# Changing a minibinder against a riboflavin pathway glycosidase

Our target was riboflavin biosynthesis intermediates N-glycosidase.

Target sequence: MSYDLMVFEPEAAPKNHDAFMGWYFTLTKWNDGPYDDPARTSARLHAWVREMQRTFPDMNSPEAEIHLKDDEGVLGDYTIGRQFIYAGFAWSKAVAAAGEAERLAKLHGVGLFDVSSDREEVWLPVNGTLELAHQKRARFFKRLSRLLRGR

Starting binder sequence: MDEDMDPEDRERFERLQEEYERLKRKFAEGEGSEEVVREMERMQEELEKLAPGHGREFRILLVRVRKLYHRFRARLAR

Here is the predicted structure of the unmutated complex.
Amino acid sequence: MSYDLMVFEPEAAPKNHDAFMGWYFTLTKWNDGPYDDPARTSARLHAWVREMQRTFPDMNSPEAEIHLKDDEGVLGDYTIGRQFIYAGFAWSKAVAAAGEAERLAKLHGVGLFDVSSDREEVWLPVNGTLELAHQKRARFFKRLSRLLRGR
Amino acid sequence: MDEDMDPEDRERFERLQEEYERLKRKFAEGEGSEEVVREMERMQEELEKLAPGHGREFRILLVRVRKLYHRFRARLAR
């Protein structure tokens, strides 16, 4: 099992959550390749992935075999689109990967989508930080008026 | 509970997850046969039927399988 996230150019992304999810589903059909060339993405995303790979080396690089012997979970699986990067990490490294991804998203001014979260949180850069822009609506309190065992 | 999947569909999903991990290892080892591509096409078709109306795990697995399929296809095109 892996922990997935996506960073993206804020200006390319829809601001409404339903529209954002539609955009994400379109991007992840993987029909606008190649996805292995950092030169195809923006300068900010290129900087993000270059620095991210210092801590979580690229699983798809020749150097990846060096890391399997020590800690196979250290590798990241990077897929680099024109205005987004989809990244996957070992579940055992999820907290560390999320922290570094967030730190670098703040530093480079890119958006962050927590793909693996039930809440579908989307964070945007604001003045050197990340602010929650939108997420999946919480339907529990609006739809369920009683608990199953309370019937 | 947080998933609308019956036990049989969950069992199928878990087998597809294991199969994905196996094919991912094969890709890392340099494999790239037409047989593998056909296997992945079947996986995609199955996941496309399962992902609508189910939780995020099904969506994420479909996204990952599509990505790996793209990588196998690119390898064979060379």
């Amino acid at each position: 099992m892996s922990y997935d996230l996506m960073v993206f150019e804020p200006e390319a992304a829809p601001k409404n959550h339903d529209a954002f999810m539609g955009w994400y589903f379109t991007l992840t059909k993987w029909n606008d390749g190649p996805y292995d060339d950092p030169a195809r993405t923006s300068a900010r995303l290129h900087a993000w992935v270059r620095e991210m790979q210092r801590t979580f080396p690229d699983m798809n690089s020749p150097e990846a075999e060096i890391h399997l012997k020590d800690d196979e979970g250290v590798l990241g699986d990077y897929t680099i689109g024109r205005q987004f990067i989809y990244a996957g990490f070992a579940w055992s490294k999820a907290v560390a990967a999320a922290g570094e991804a967030e730190r670098l998203a703040k530093l480079h001014g890119v958006g962050l989508f927590d793909v693996s979260s039930d809440r579908e949180e989307v964070w945007l850069p604001v003045n050197g930080t990340l602010e929650l822009a939108h997420q999946k609506r919480a339907r529990f309190f609006k739809r369920l008026s009683r608990l199953l065992r309370g019937r | 509970m947080d998933e609308d999947m019956d036990p049989e569909d969950r069992e199928r999903f878990e087998r597809l997850q294991e199969e994905y991990e196996r094919l991912k290892r094969k890709f890392a080892e340099g494999e790239g046969s037409e047989e593998v591509v056909r296997e992945m096409e079947r996986m995609q078709e199955e996941l496309e039927k399962l992902a609508p109306g189910h939780g995020r795990e099904f969506r994420i697995l479909l996204v990952r399988v599509r990505k790996l399929y793209h990588r196998f296809r690119a390898r064979l095109a060379r």

Every structure and outcome here came from computational prediction, and none was measured in an experiment.

## E21Y

Let's begin in the binder's first helix, where E21Y was expected to leave the complex with the target essentially unchanged. The glutamate had only grazed target M1, while the tyrosine made a hydrogen bond to the backbone of target S2. That extra bond brought no clear benefit, so the starting sequence remained our working design.

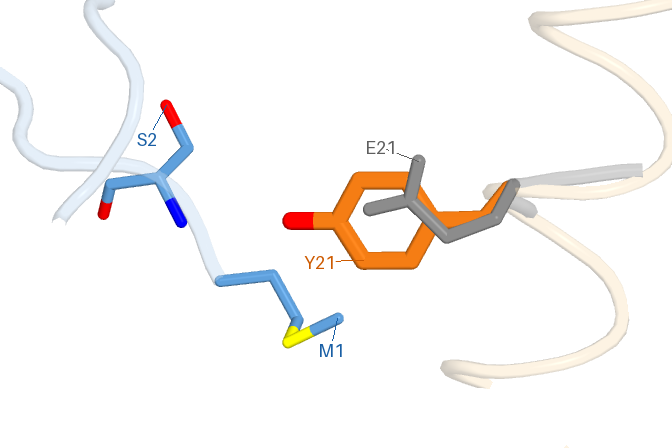
E21Y is shown beside target M1 and S2, with the old side chain gray, the new one orange and target residues blue. Dashes in these pictures mark polar contacts in a single prediction; the discussion ignores those that don't recur across predictions.

## D2E

Following D2E, the modelled complex showed unchanged binding. In this loop at the start of the binder, one acid replaced another, and a glancing contact with target D118 became an equally faint one with target R139. Binder H70 also gained a hydrogen bond to the backbone of target K29. The change was not kept.

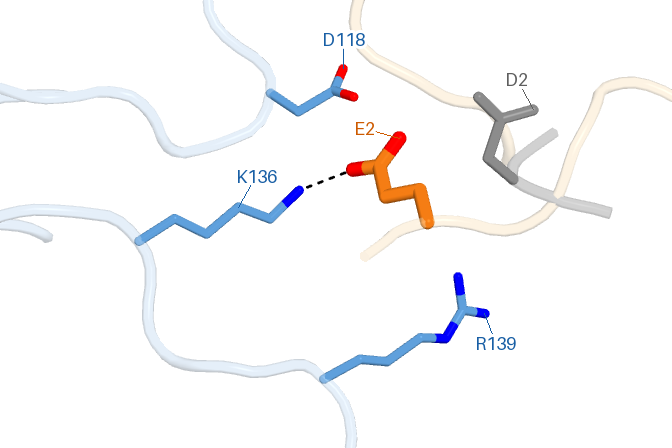
D2E is shown with target D118, K136 and R139.

## R56N/K67T

What R56N/K67T did to predicted binding was essentially nothing. Both positions lay on the binder's third helix, its main contact surface. R56 had formed a salt bridge with target D118 and a hydrogen bond to the backbone of target S116. The asparagine instead met target M21 and F25 and hydrogen-bonded to E120.

Further along, threonine gave up the lysine's salt bridge with target D77, but hydrogen-bonded to target W30 and touched Y86. The binder shifted as well, so new contacts may have offset the lost ones. Neither change was carried forward.

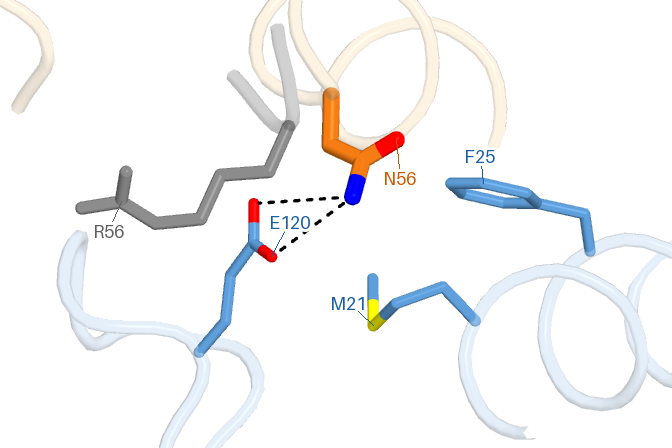
R56N is shown with target M21, F25 and E120, the old binder laid onto the new pose.

## E3L/H70Y

We next compared E3L/H70Y with the working design, and its predicted binding was better. Binder position 3, in the opening loop, had no lasting target contact as either residue. At position 70, in the third helix, tyrosine lay against target W30 and Y35, just as histidine had. A larger ring might cover those aromatic side chains more fully, but this variant alone could not separate the two changes. Both entered the working design.

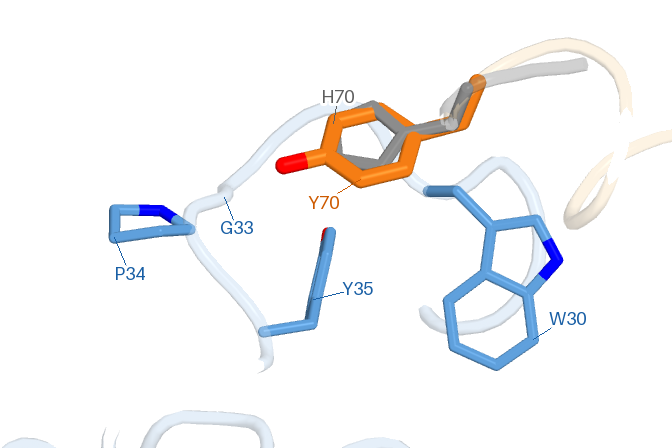
H70Y is shown with target W30, G33, P34 and Y35.

## V63W

Variant V63W gave a large loss in predicted affinity. Binder V63 had nestled among target Y24, T28, W30 and Y86, with its backbone hydrogen-bonded to W30. With tryptophan there, the binder could not be placed reliably at all. The likely explanation was that a space suited to valine had no room for a double ring. Valine stayed.

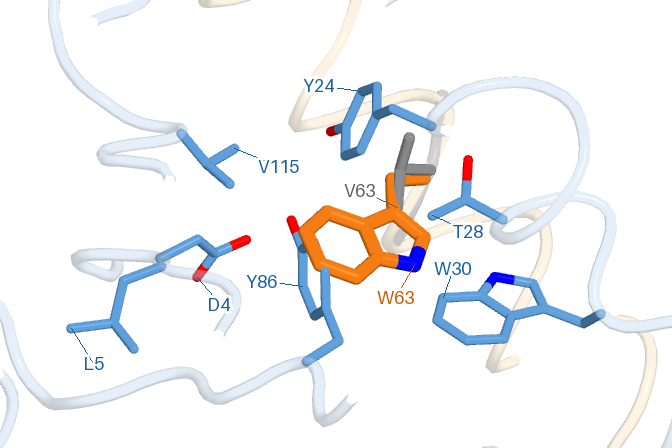
V63W is laid onto the earlier design's pose, among target D4, L5, Y24, T28, W30, Y86 and V115.

## Y70R

The Y70R variant was predicted to bind far more weakly than the working design. Arginine still reached target W30 but lost Y35, and binder K67 lost its contact with target T79. A flexible, charged side chain was apparently a poor substitute for a ring that met both aromatic residues. We kept the tyrosine.

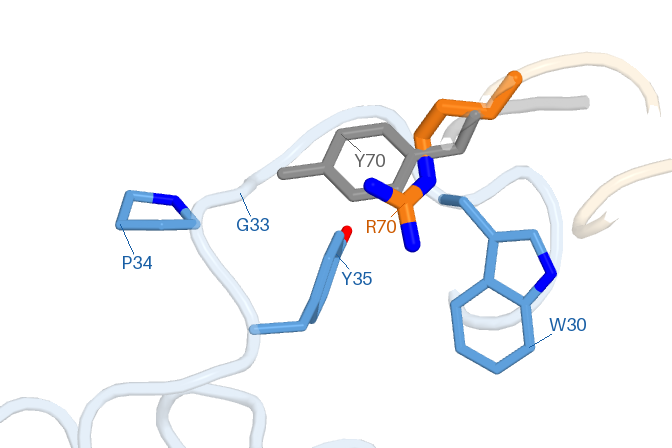
Y70R is shown with target W30, G33, P34 and Y35.

## R56H

Back along the third helix, R56H was expected to strengthen the complex. Histidine preserved the hydrogen bond to the backbone of target S116 and still rested against D118. It gave up the salt bridge to D118 and the contact with target S117, while binder K67 lost a hydrogen bond to target T79.

Those losses did not explain the gain. Together with the earlier asparagine variant, though, they suggested that the salt bridge was dispensable. H56 joined the working design.

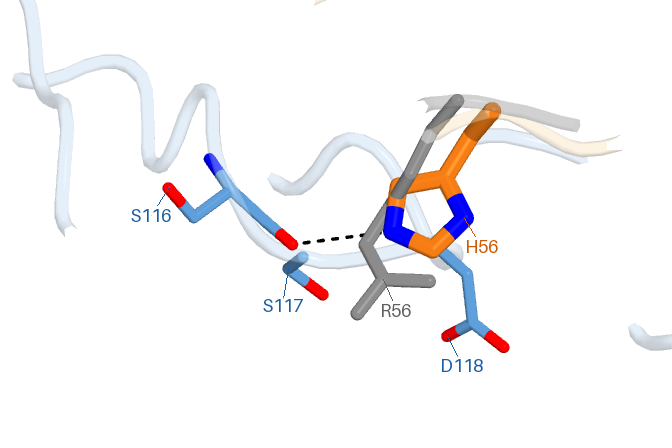
R56H is shown with target S116, S117 and D118.

## R64F

Following R64F, the complex showed severely impaired binding in the prediction. This third-helix arginine had hydrogen-bonded to the backbone of target S2 and formed a salt bridge with target D4. Phenylalanine touched target M1 and D4 but could make neither polar interaction.

The binder shifted too, its I60 leaving target V115 and its V63 losing the backbone bond to target W30. A bulky nonpolar ring seemed ill suited to this polar spot, and it was dropped.

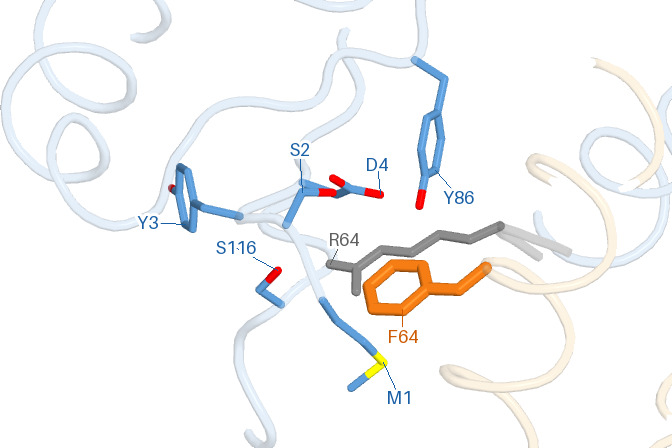
R64F is shown with target M1, S2, Y3, D4, Y86 and S116.

## D6M/Y70D

What D6M/Y70D did to predicted binding was reduce it. Binder position 6, in the opening loop, made no persistent target contact before or after. Aspartate at 70 merely brushed target K29 and W30, leaving Y35 behind. The pose moved, breaking the bond from binder R64 to the target S2 backbone and the salt bridge from binder R71 to target D77.

Losing the ring was a plausible cause, in line with Y70R, although D6M was not tested separately. Neither change was kept.

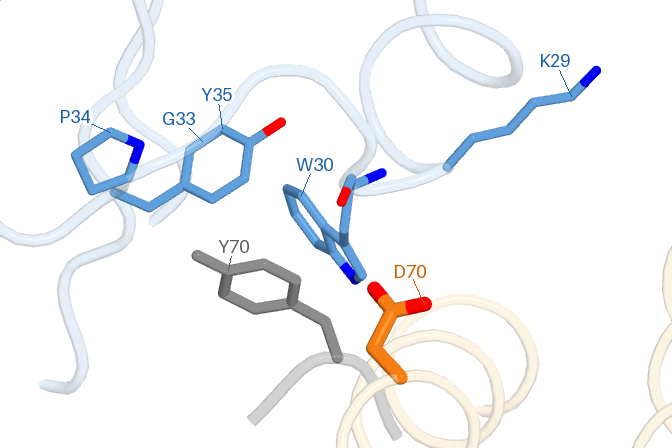
Y70D is shown with target K29, W30, G33, P34 and Y35.

## R64E

The R64E variant was weighed against the working design, and its computed binding was better. Now, this put an acid next to target D4, where there had been a salt bridge. But glutamate hydrogen-bonded to both the backbone and side chain of target S2, and it also lay against target M1.

Binder Q17 and I60 gained contacts with that methionine, and binder E21 bonded to its backbone. A closer hold on the target's first two residues may have outweighed the repulsion. E64 was carried forward.

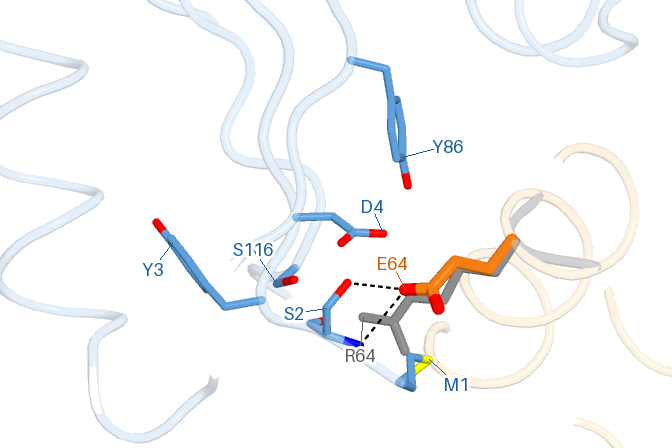
R64E is shown with target M1, S2, Y3, D4, Y86 and S116.

## L3E/I60V

Variant L3E/I60V produced no real change in predicted affinity. Binder position 3 again had no stable contact with the target. In the third helix, valine at 60 kept the isoleucine's hydrophobic contacts with target M1 and V115 but no longer reached S116. Binder Y20 and L61 also came against target M1. The working design stayed as it was.

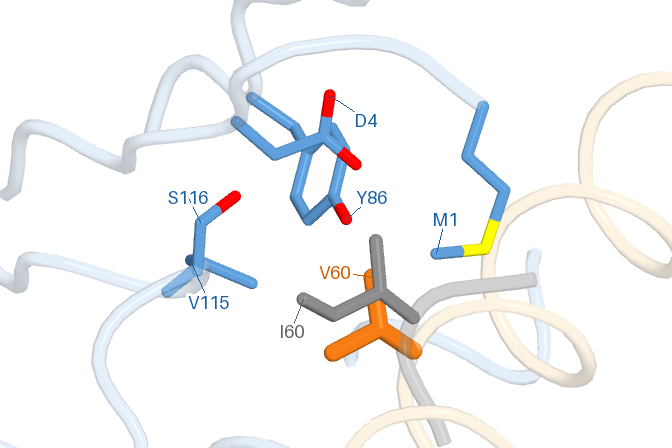
I60V is shown with target M1, D4, Y86, V115 and S116.

## I60N/E64D

The I60N/E64D variant was predicted to bind more weakly than the working design. Asparagine at binder position 60 traded the nonpolar contacts for a hydrogen bond to the backbone of target V115. The shorter aspartate at 64 lost target M1 and the bonds to S2, yet stayed near the like charge of target D4. Either change could have been responsible, and we kept neither.

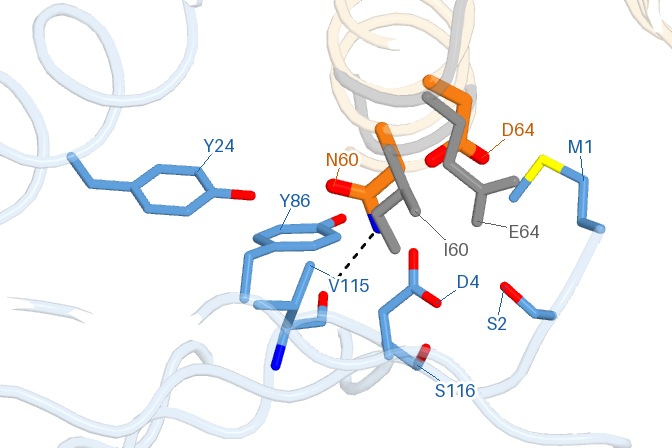
I60N/E64D is shown with target M1, S2, D4, Y24, Y86, V115 and S116.

## E11A

In the binder's first helix, E11A was expected to leave the complex much as it was. Neither glutamate nor alanine made regular contact with the target, and both suit a helix, so little seemed to be at stake. E11 remained.

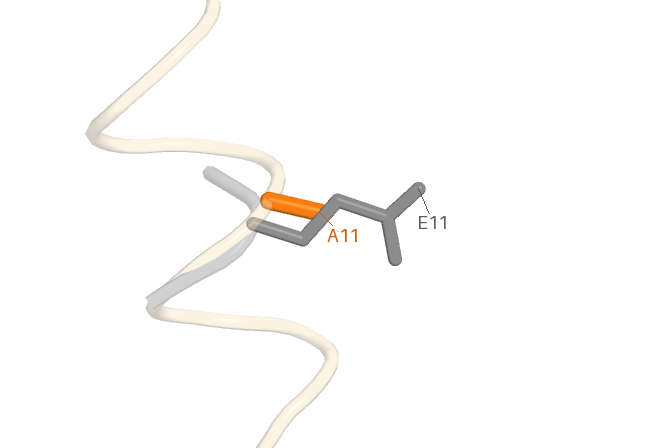
E11A is shown with no target residue close enough to be drawn.

## I60V

Following I60V on its own, modelled binding was unchanged. Valine again held target M1 and V115 while letting go of S116. Binder L61 gained a contact with target M1, and binder H56 lost its bond to the target S116 backbone. A slightly smaller hydrophobic residue evidently served about as well, but isoleucine stayed.

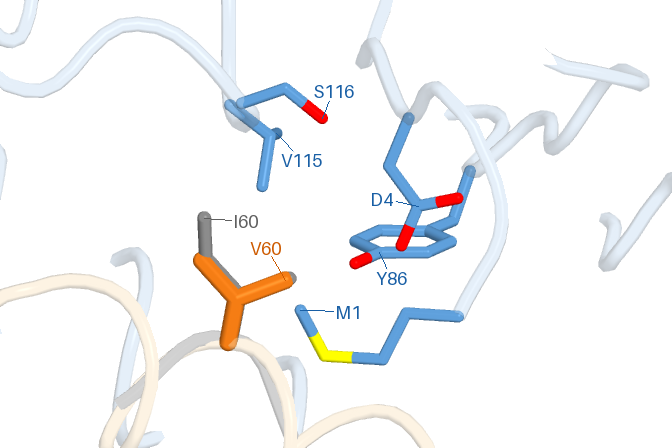
I60V is shown with target M1, D4, Y86, V115 and S116.

## M1F/K67N

M1F/K67N did essentially nothing to predicted binding. Phenylalanine at the start of the binder touched the target's own M1, which the original residue had not done consistently. Asparagine at 67 lost the salt bridge to target D77, but remained against target W30 and hydrogen-bonded to T79.

Binder R78 also gained a salt bridge with target D36. For a second time the lysine had been replaced without clear cost, though both times alongside another change. This pair was not adopted.

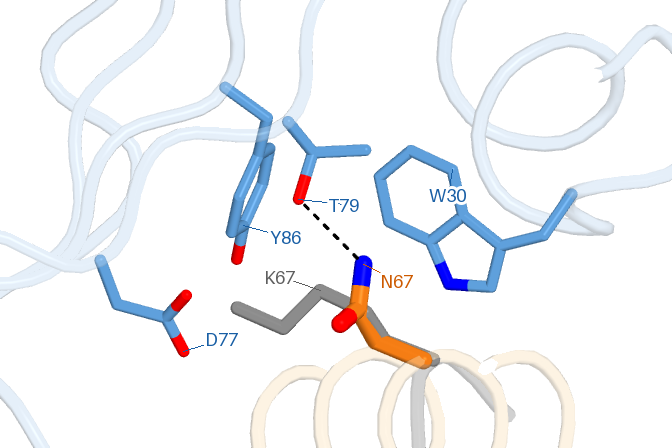
K67N is shown with target W30, D77, T79 and Y86.

## E64Q

When E64Q was set against the working design, its predicted binding was worse. Glutamine removed the repulsion with target D4 and even hydrogen-bonded to it, while keeping contact with target M1 and the S2 side chain. What it lost was the bond to the S2 backbone.

Arginine and glutamate had both made that bond, whereas phenylalanine and aspartate had not. This suggested that the backbone bond mattered more than matching charges. We stayed with glutamate.

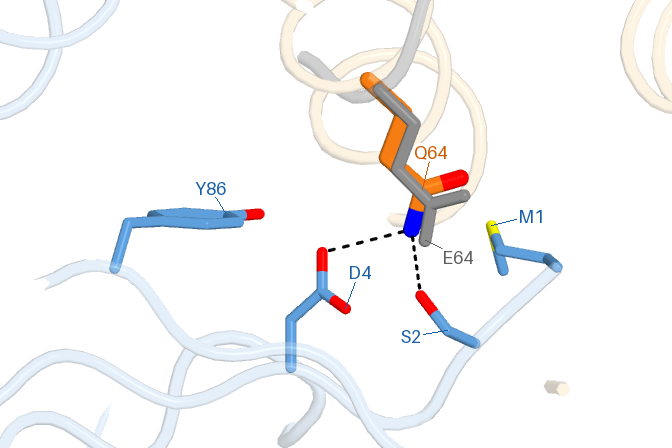
E64Q is shown with target M1, S2, D4 and Y86.

## L3E

Variant L3E, tested alone, left predicted affinity about the same. Neither residue engaged the target steadily, although binder L61 picked up a contact with target M1. Since undoing E3L cost nothing clear in this background, H70Y was probably the useful half of that earlier pair. Leucine remained in the working design.

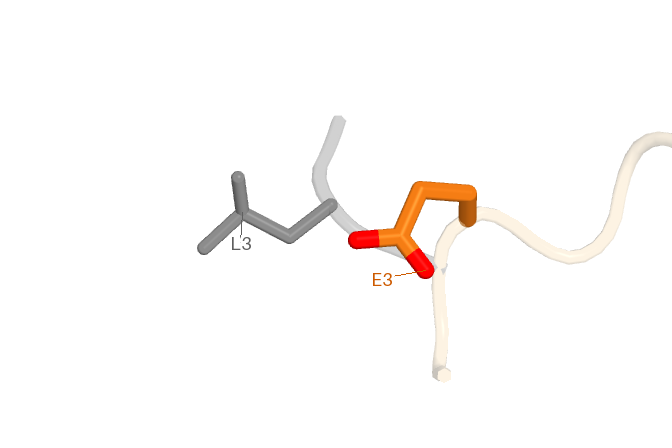
L3E is shown with no target residue near enough to be drawn.

## E57A/R66S

The E57A/R66S variant was predicted to bind on a par with the working design. Both changes shortened side chains on the binder's third helix. Position 57 went from resting against target M1 to just skimming it. Position 66 left target K29 and only lightly met T28 and W30. The original contacts seemed to contribute little, and the variant was not taken forward.

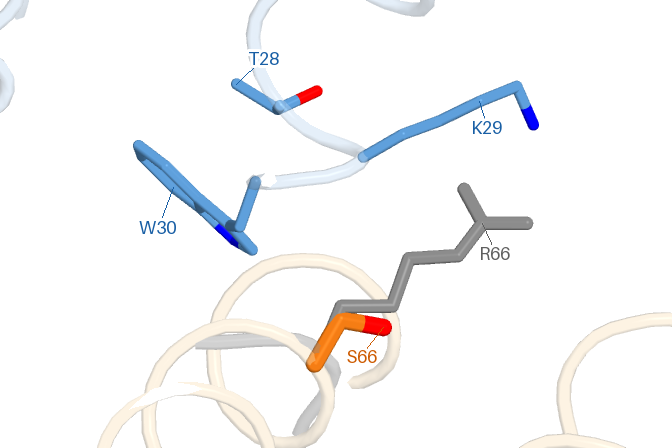
R66S is shown with target T28, K29 and W30.

## Q17Y

In the binder's first helix, Q17Y was expected to weaken the complex. Tyrosine kept the contact with target M1 and added a hydrogen bond to its backbone, but binder E21 lost its own bond there. Binder E64 also lost target M1 and the S2 backbone bond, and came near the like charge of target D77. The larger ring may have disturbed the arrangement around the start of the target chain. Q17 stayed.

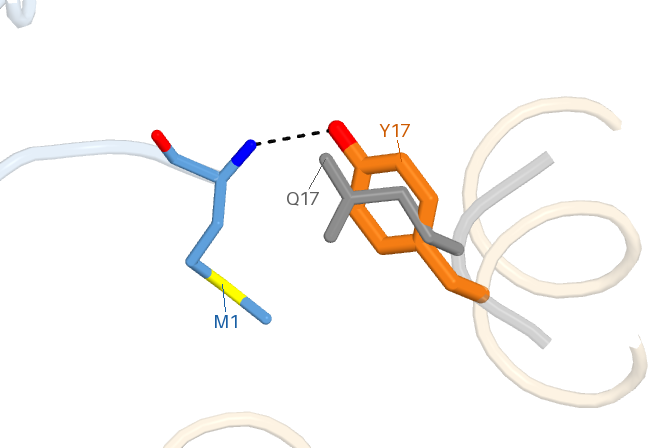
Q17Y is shown with target M1.

## The final design and what this target wants

The best design overall carried E3L/R56H/R64E/H70Y. It was predicted to bind far better than the starting sequence, with a confidently modelled interface.

Final binder sequence: MDLDMDPEDRERFERLQEEYERLKRKFAEGEGSEEVVREMERMQEELEKLAPGHGHEFRILLVEVRKLYYRFRARLAR

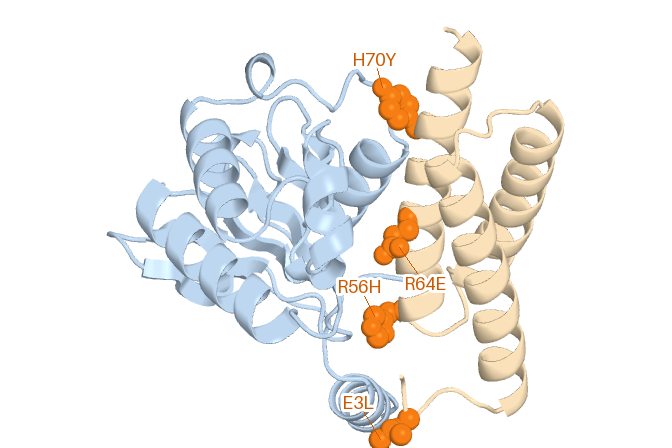
The whole final complex is shown with the target pale blue, the binder pale orange and side chains that differ from the start as orange spheres.

So what did the predictions favor? The binder's third helix carried most of the interface. At binder position 63, they favored compact valine among target Y24, T28, W30 and Y86. At 70, they favored an aromatic ring against target W30 and Y35, probably tyrosine over histidine. At 64, glutamate did best, bonding to the backbone of target S2 while binder Q17, E21 and I60 gathered around target M1.

Histidine was preferred at binder position 56, beside target S116 and D118, and either isoleucine or valine suited position 60, against target M1 and V115. Binder R59 and R71 formed salt bridges with target E120 and D77, respectively, but were never changed, so their importance remained untested. Position 67 appeared tolerant of smaller polar residues, and the changes tried in the opening loop showed no clear effect of their own.

The predictions argued against bulky rings at binder positions 17, 63 and 64, against trading the ring at 70 for a charged side chain, and against changes that broke the hydrogen bond to the backbone of target S2.